The site on RadA, a DNA repair and recombination protein from Nitrosocosmicus, posed a mixed chemical problem. Arginines and lysines lay beside leucine, isoleucine and tyrosine side chains, so a binder had to cover nonpolar surface without burying unpaired charge.

Target sequence: MLLYCRQKGSLIEIVGERGSGKTSILHMLCAVYTIENKRILYIDCSGNFRPERIRDYLEESHRFGNKEITAHLKNISFVRIYEPENIAGLLKKTKLLNIDCIVIDDLLILFLNSHRSKIRFEVRKVVREMALMALTKRINVVFTNLLIHRVESENSQPFCYELFYNDLIRYVHVKALLQKSINSVIHCNIVYPKNNFLNS

Starting minibinder: MSEEDKELLRKIARALRDDEEVVSEEDYERYLDIIDDAADALEAAAEASDLDEDTVSKKLEEYVEEVHEEASLDEFYLELAALFDELN

Structure prediction before any mutation:
Amino acid sequence: MLLYCRQKGSLIEIVGERGSGKTSILHMLCAVYTIENKRILYIDCSGNFRPERIRDYLEESHRFGNKEITAHLKNISFVRIYEPENIAGLLKKTKLLNIDCIVIDDLLILFLNSHRSKIRFEVRKVVREMALMALTKRINVVFTNLLIHRVESENSQPFCYELFYNDLIRYVHVKALLQKSINSVIHCNIVYPKNNFLNS
Amino acid sequence: MSEEDKELLRKIARALRDDEEVVSEEDYERYLDIIDDAADALEAAAEASDLDEDTVSKKLEEYVEEVHEEASLDEFYLELAALFDELN
């Protein structure tokens, strides 16, 4: 049964463990958008942006020659961000541009590498601005987050949690979980809105 | 929650479903304020009661789902499904 949801502009979280294919999904999303001649802003917080991977996806479609692929790649704007403070300014500039989607790779790791007071407040401030951007411009804003395996106590089973879950759930409209099987097959499941991941 | 807040939430829910519903940036900001105020109140209550983090997360998630009841993934879900078909 097709679950129908109509939303114009979503803040979308892609969560997975290291090596689950989060960066690869963002590269594939770039290819999908540029095939439709839509513009995408790629914000790289991890240093893992590889435009040749996007070219590979375009070549594998067997729809385009080299000149067409090069023209499609021009629809992708790239910015490297080292400090979370720079994201708010970038989002303000993006309001003035004709951008159809924003992807942000590994945003929240930037907050973990500094001795910041009120780190949760700063995370909420940035993510709230991302949500406001998605809503007001009616575009998708997609970011990746790390899923961590943890044992709460000696007598509990290991469980998974994501970085800053309580701060993100306020603003995230959709959450997708990436898992990579032993055979290197990547599985993506929509876990929020909830009924496929955890029922209270 | 005031009746004005409830009407705003209904307007936002309609806008999330319908391209022709117009919502100002000010109304989106007020919507996010309502969510933040409720989440802050829930976390403060949990701290006062020594509730564990997992219990707080479940209650917050339930509240946000009530606000977003019919969140949309139309375009993004279709794009993800296509990408995973290509990966496999």

All structures and outcomes below were computed, and none was measured. Mutations were made in the 88-residue binder; residues numbered above 88 belong to the target, as do any others so labelled. Each design was compared with the working design, the best so far, and its mutations were carried forward only where stated.

## Design 1

Leu16 to Ile, Leu32 to Pro, Ile35 to Val and Glu65 to Tyr were combined. Leu16 had grazed target Arg6 and Leu135, Leu32 had lain against Arg128 and Tyr171, Ile35 against Arg170, and Glu65 against Tyr192. The modelled interaction became far weaker, with no reliable placement. Proline probably disrupted binder helix 2, although its effect was not isolated.

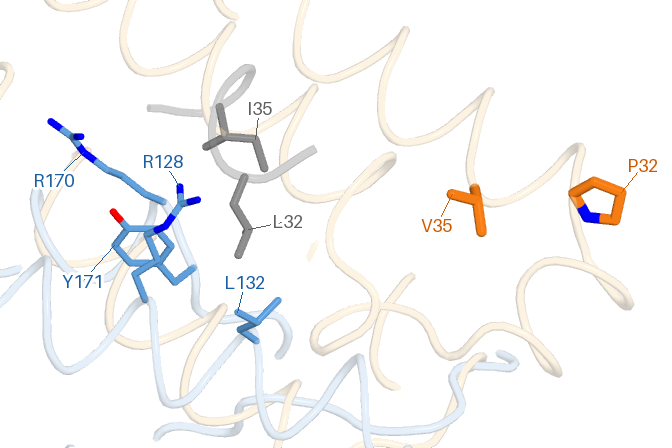
Leu32 to Pro and Ile35 to Val overlaid on the earlier pose, with old side chains gray, new ones orange, and target Arg128, Leu132, Arg170 and Tyr171 blue. Only one of the repeated predictions is pictured each time, with dashes for its possible hydrogen bonds; the text counts only contacts that most of the models share.

## Design 2

Asp18 to Phe and Ala71 to Glu changed loop residues with little or no target contact, while Glu61 to Tyr replaced a partner of Tyr165 and Lys194. Predicted affinity fell sharply. No dependable complex emerged to explain why.

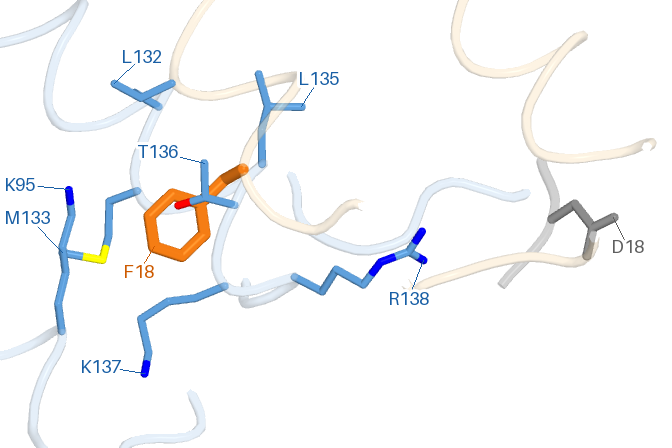
Asp18 to Phe overlaid on the earlier pose, with target Leu135, Thr136 and Arg138.

## Design 3

The mutations were Glu65 to Asp, His68 to Ser and Phe76 to Leu. Glu65 had met Tyr192 and the Lys194 backbone, His68 had brushed His173 and its surroundings, and Phe76 had no partner. Expected affinity was about the same. The binder shifted and none of the replacements held contact, suggesting that these interactions were dispensable here.

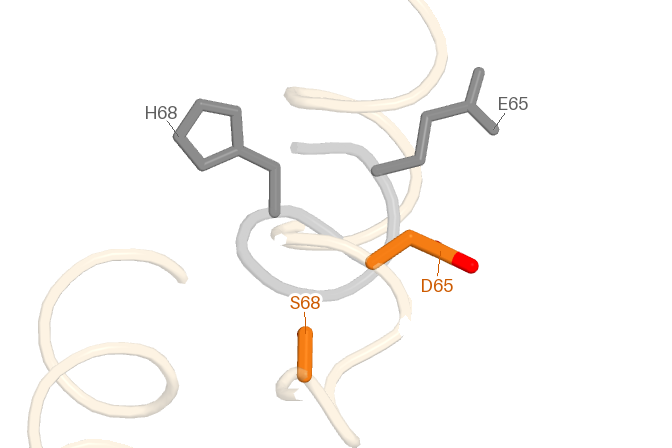
Glu65 to Asp and His68 to Ser, with the old binder overlaid on the new pose.

## Design 4

Tyr28 to Arg, Ser57 to Ile, Leu60 to Gln and Ala71 to Gly came together. Tyr28 had covered Leu132 and Leu135, Ser57 had hydrogen-bonded to Asn166, and Leu60 had rested on Asn166 and Ile169. The set was expected to reduce affinity. In a shifted pose, Arg28 bonded to the Leu135 backbone but approached Arg138, and Ile57 lacked serine's hydrogen bond. Charge repulsion and that lost bond may both have contributed.

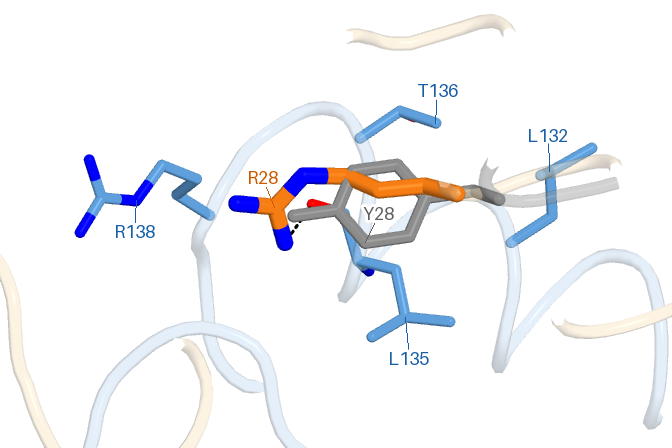
Tyr28 to Arg, with target Leu132, Leu135, Thr136 and Arg138.

## Design 5

Arg17 to Trp, Glu62 to Asn and Ala71 to Ile altered residues without lasting target contact. The modelled interaction was essentially unchanged. Glu61 reached Tyr192 as the binder moved, but the new side chains remained unengaged, which probably explained the tolerance.

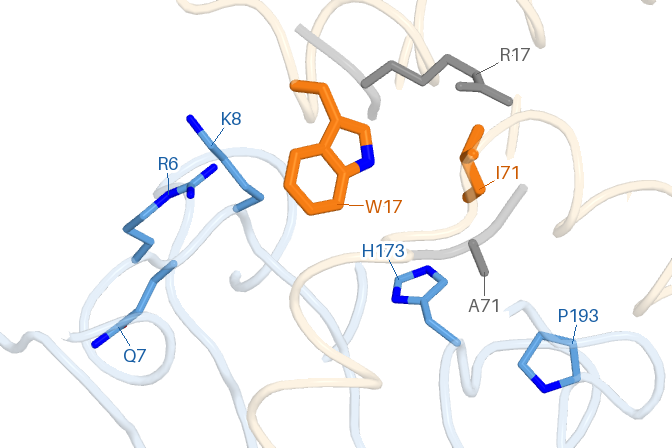
Arg17 to Trp and Ala71 to Ile, with target Arg6, His173 and Pro193.

## Design 6

Val64 to Ile enlarged a residue lying just within reach of Ile169, Arg170 and Tyr192. The modelled interaction grew stronger, and the mutation entered the working design. Ile64 touched the same residues only lightly, while Leu16 settled against Leu135 and Glu25 left Thr136. These contacts did not clearly explain the gain.

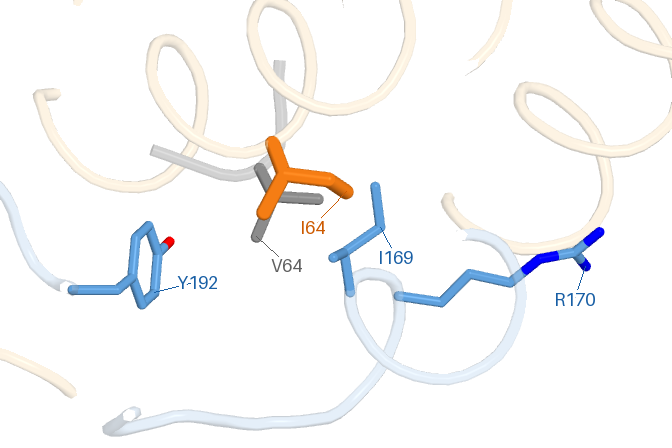
Val64 to Ile, with target Ile169, Arg170 and Tyr192.

## Design 7

This design joined Asp18 to Val, Asp19 to Ala, Tyr28 to Phe and Glu61 to Asp. Asp18 had been free, Asp19 had contacted target Arg6 and Arg138, and Tyr28 and Glu61 had hydrogen-bonded to His173 and Tyr165, respectively. A large loss of affinity was predicted, and the binder could not be placed reliably. Removing the tyrosine hydroxyl or shortening Glu61 may have broken useful polar contacts.

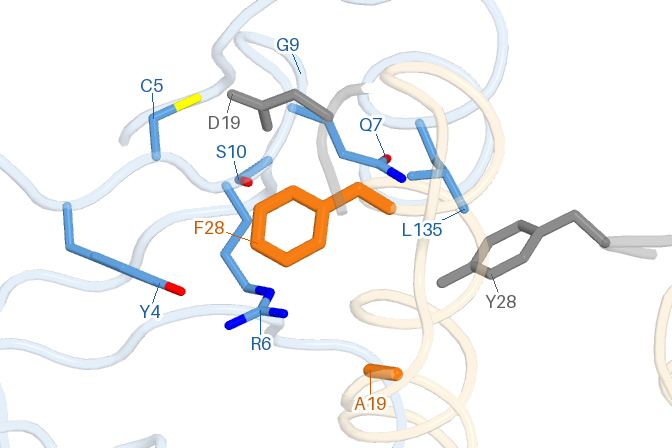
Tyr28 to Phe and Asp19 to Ala overlaid on the earlier pose, with target Arg6 and Leu135.

## Design 8

Asp37 to Glu lengthened a helix 2 residue with no regular target partner. Predicted affinity held steady. Glu37 found no partner either, and presumably just preserved the surface charge.

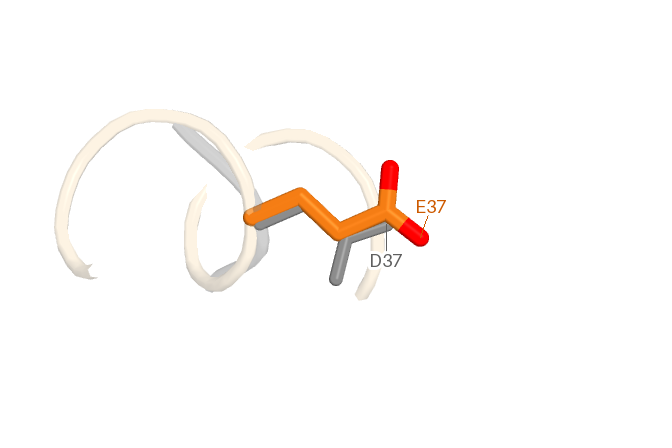
Asp37 to Glu, with no target residue close enough to draw.

## Design 9

Asp33 to Glu, Leu60 to Val and Ile64 to Tyr changed the salt bridge partner of Arg128 and two residues beside Ile169. The modelled interaction weakened. In the shifted complex, Tyr64 leaned on Tyr192, but Glu33 scarcely reached Arg128 and Val60 only skimmed Ile169. Side-chain length seemed to matter even where charge or hydrophobicity was conserved, though no single cause was isolated.

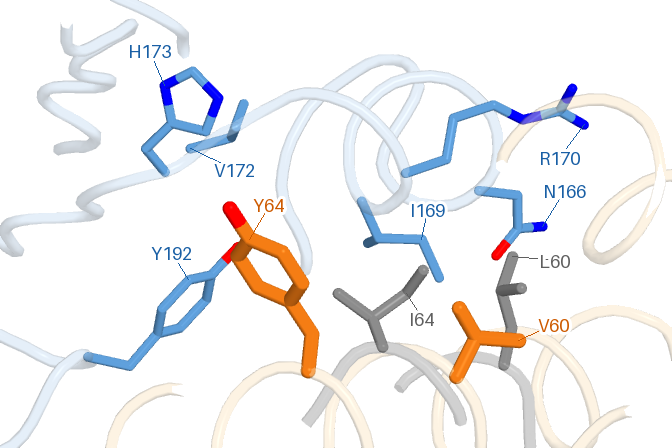
Ile64 to Tyr and Leu60 to Val, with target Asn166, Ile169 and Tyr192.

## Design 10

Asp19 to Gly removed a loop side chain that had rested against target Arg6. This was expected to reduce affinity. The backbone hydrogen bond to Arg138 survived, but the binder shifted and Leu16 left Leu135. Lost negative charge or greater loop flexibility could have been responsible.

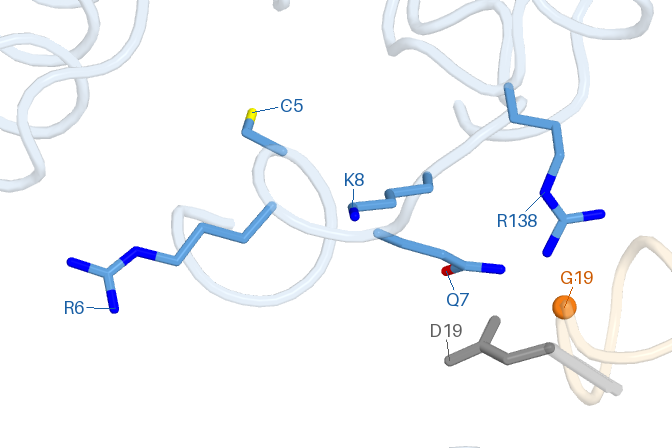
Asp19 to Gly, with the target's Arg6, Lys8 and Arg138.

## Design 11

Leu16 to Met accompanied Ala71 to Gly and Leu87 to Ala. Only Leu16 had engaged the target, at its Arg6, Leu135 and His173. The combination was expected to enhance affinity and became the working design. Met16 merely brushed His173, but a shift brought Tyr28 onto Thr136 and Glu61 onto Ile169. The benefit may therefore have come from repositioning, with no one mutation clearly responsible.

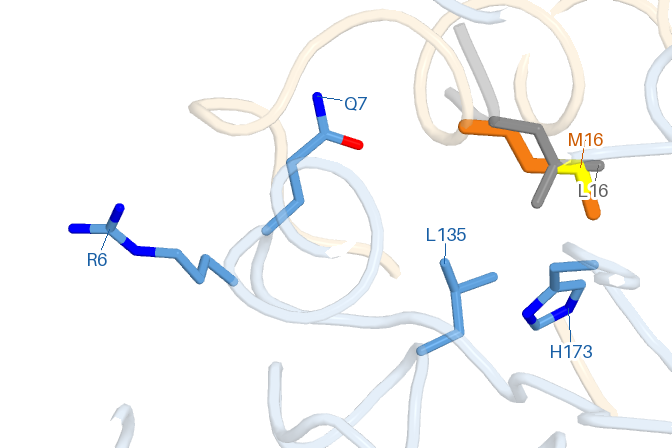
Leu16 to Met, with target Arg6, Leu135 and His173.

## Design 12

Glu21 to His, Ser24 to Ala, Glu43 to Leu and Leu60 to Gln were introduced. The first two positions had been peripheral, whereas Glu43 had paired with Arg120 and Arg170, and Leu60 had contacted Asn166 and Ile169. Computed affinity hardly moved. The salt bridges from positions 40 and 43 disappeared, perhaps offset by hydrogen bonds from His21 to Arg138 and Gln60 to Asn166, or by relief of repulsion between Glu43 and Asp167.

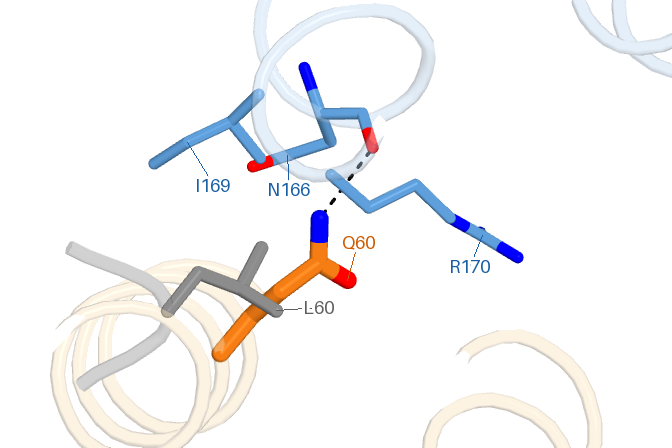
Leu60 to Gln, with target Asn166, Ile169 and Arg170.

## Design 13

Leu32 to Phe enlarged a side chain lying against Arg128 and Tyr171. The modelled interaction stayed about as strong. The ring also reached Ala131, Leu132 and Leu135, but Tyr28 lost Ala131, Leu132 and His173, suggesting that one aromatic residue had taken over surface from another.

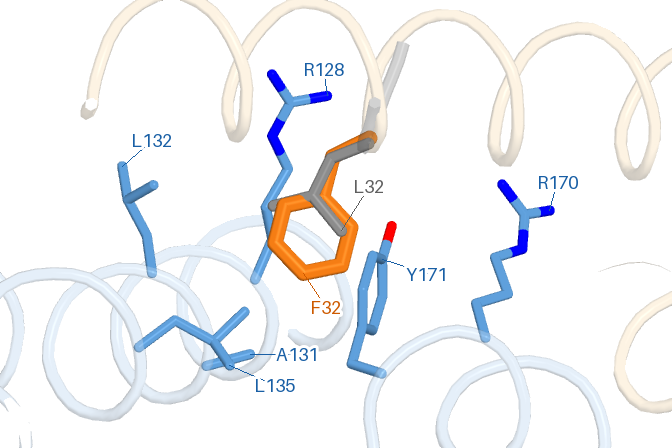
Leu32 to Phe, with target Arg128, Ala131, Leu132, Leu135 and Tyr171.

## Design 14

Met16 to Leu and Ile64 to Val restored starting residues near His173 and Ile169, respectively, while Glu20 to Asp and Ser72 to Asp changed unengaged loop positions. No appreciable change in affinity was predicted. Leu16 regained Leu135 and Val64 kept Ile169, so neither Met16 nor Ile64 appeared essential in this setting.

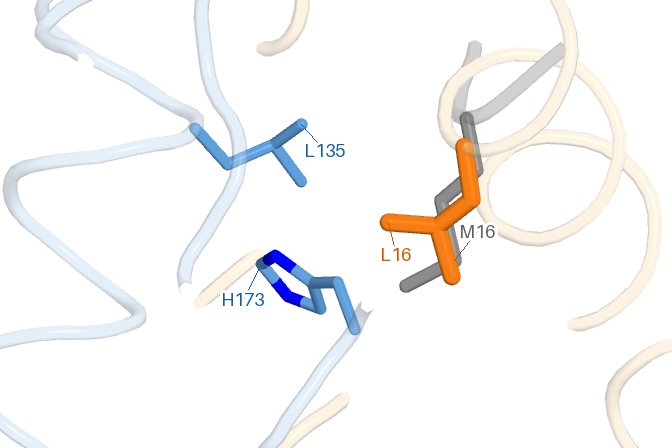
Met16 to Leu, with target Leu135 and His173.

## Design 15

Ser24 to Thr, Asp37 to Glu, Asp40 to Asn and Phe84 to Leu were combined. Asp40 had formed a salt bridge with Arg170, Ser24 had grazed Thr136, and the others had no steady partners. The modelled interaction strengthened, and all four entered the working design. Asn40 hydrogen-bonded to Arg170, Glu53 paired with Arg120, and Tyr31 and Leu32 reached Leu135 and Leu132 as Tyr28 lost contacts. This redistribution may have supplied the gain, which could not be assigned to one mutation.

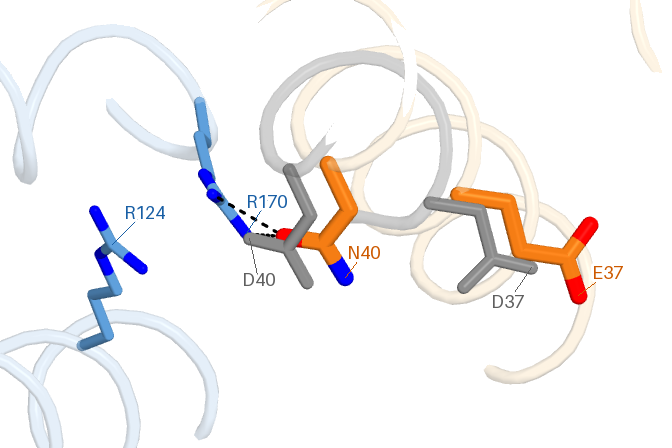
Asp40 to Asn and Asp37 to Glu, with target Arg124 and Arg170.

## Design 16

The mutations were Glu25 to Ser, Leu32 to His, Glu65 to Arg and Glu69 to Asp. Glu25 had paired with Lys95, Leu32 had covered Arg128 and Leu132, Glu65 had bonded to the Lys194 and Asn195 backbone, and Glu69 had skimmed Asn195. Expected affinity dropped greatly. That salt bridge and those hydrogen bonds vanished, and His32 lay against Arg128, Ala131 and Leu132. Polarity on a nonpolar patch and added positive charge near a basic surface were plausible causes.

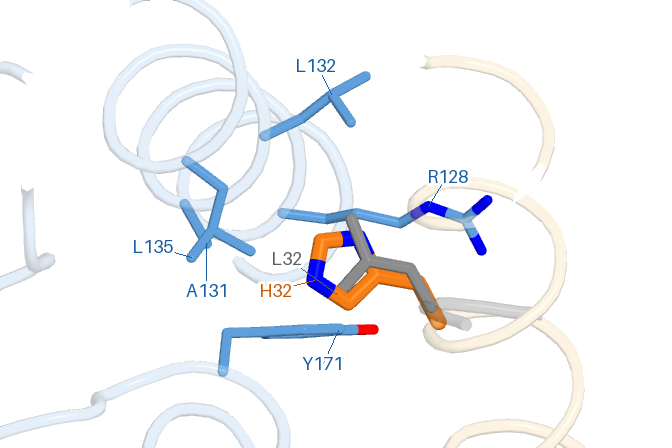
Leu32 to His, with target Arg128, Ala131 and Leu132.

## What the predictions favored

Design 15 was the best overall, with a modelled interaction far stronger than the starting one. It carried Leu16 to Met, Ser24 to Thr, Asp37 to Glu, Asp40 to Asn, Val64 to Ile, Ala71 to Gly, Phe84 to Leu and Leu87 to Ala.

Final sequence: MSEEDKELLRKIARAMRDDEEVVTEEDYERYLDIIDEAANALEAAAEASDLDEDTVSKKLEEYIEEVHEEGSLDEFYLELAALLDEAN

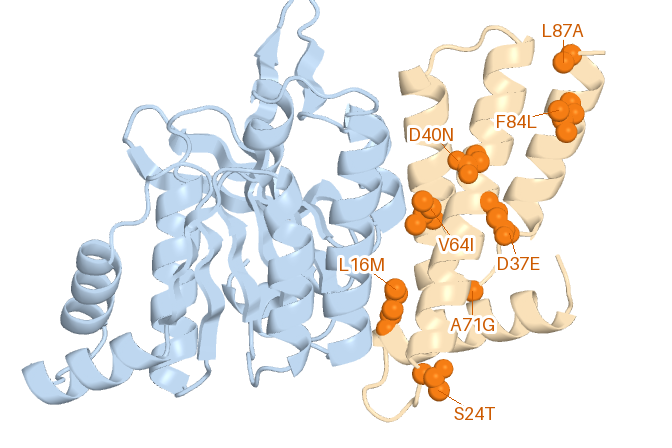
The final complex, with the target pale blue, the binder pale orange and side chains that differ from the start as orange spheres.

The predictions favored acidic side chains facing the target's basic ones: Asp19 at Arg138, Glu25 at Lys95, Asp33 and Asp36 at Arg128, Asp36 and Glu43 at Arg170, Glu53 at Arg120, and Glu61 at Lys175. Neutral hydrogen-bonding residues served at positions 40 and 57, while Glu65 held the backbone of a target loop. Nonpolar or aromatic residues at 28, 31 and 32 covered Leu132 and Leu135, and aliphatic ones at 35, 60 and 64 met Ile169 and Arg170. Some of these positions were never varied, and Glu43 and Glu65 were each replaceable in one combination.

The clearest thing to avoid was glycine at 19. Evidence from combined mutations also argued against proline or histidine at 32, arginine at 28 or 65, and replacing Glu61.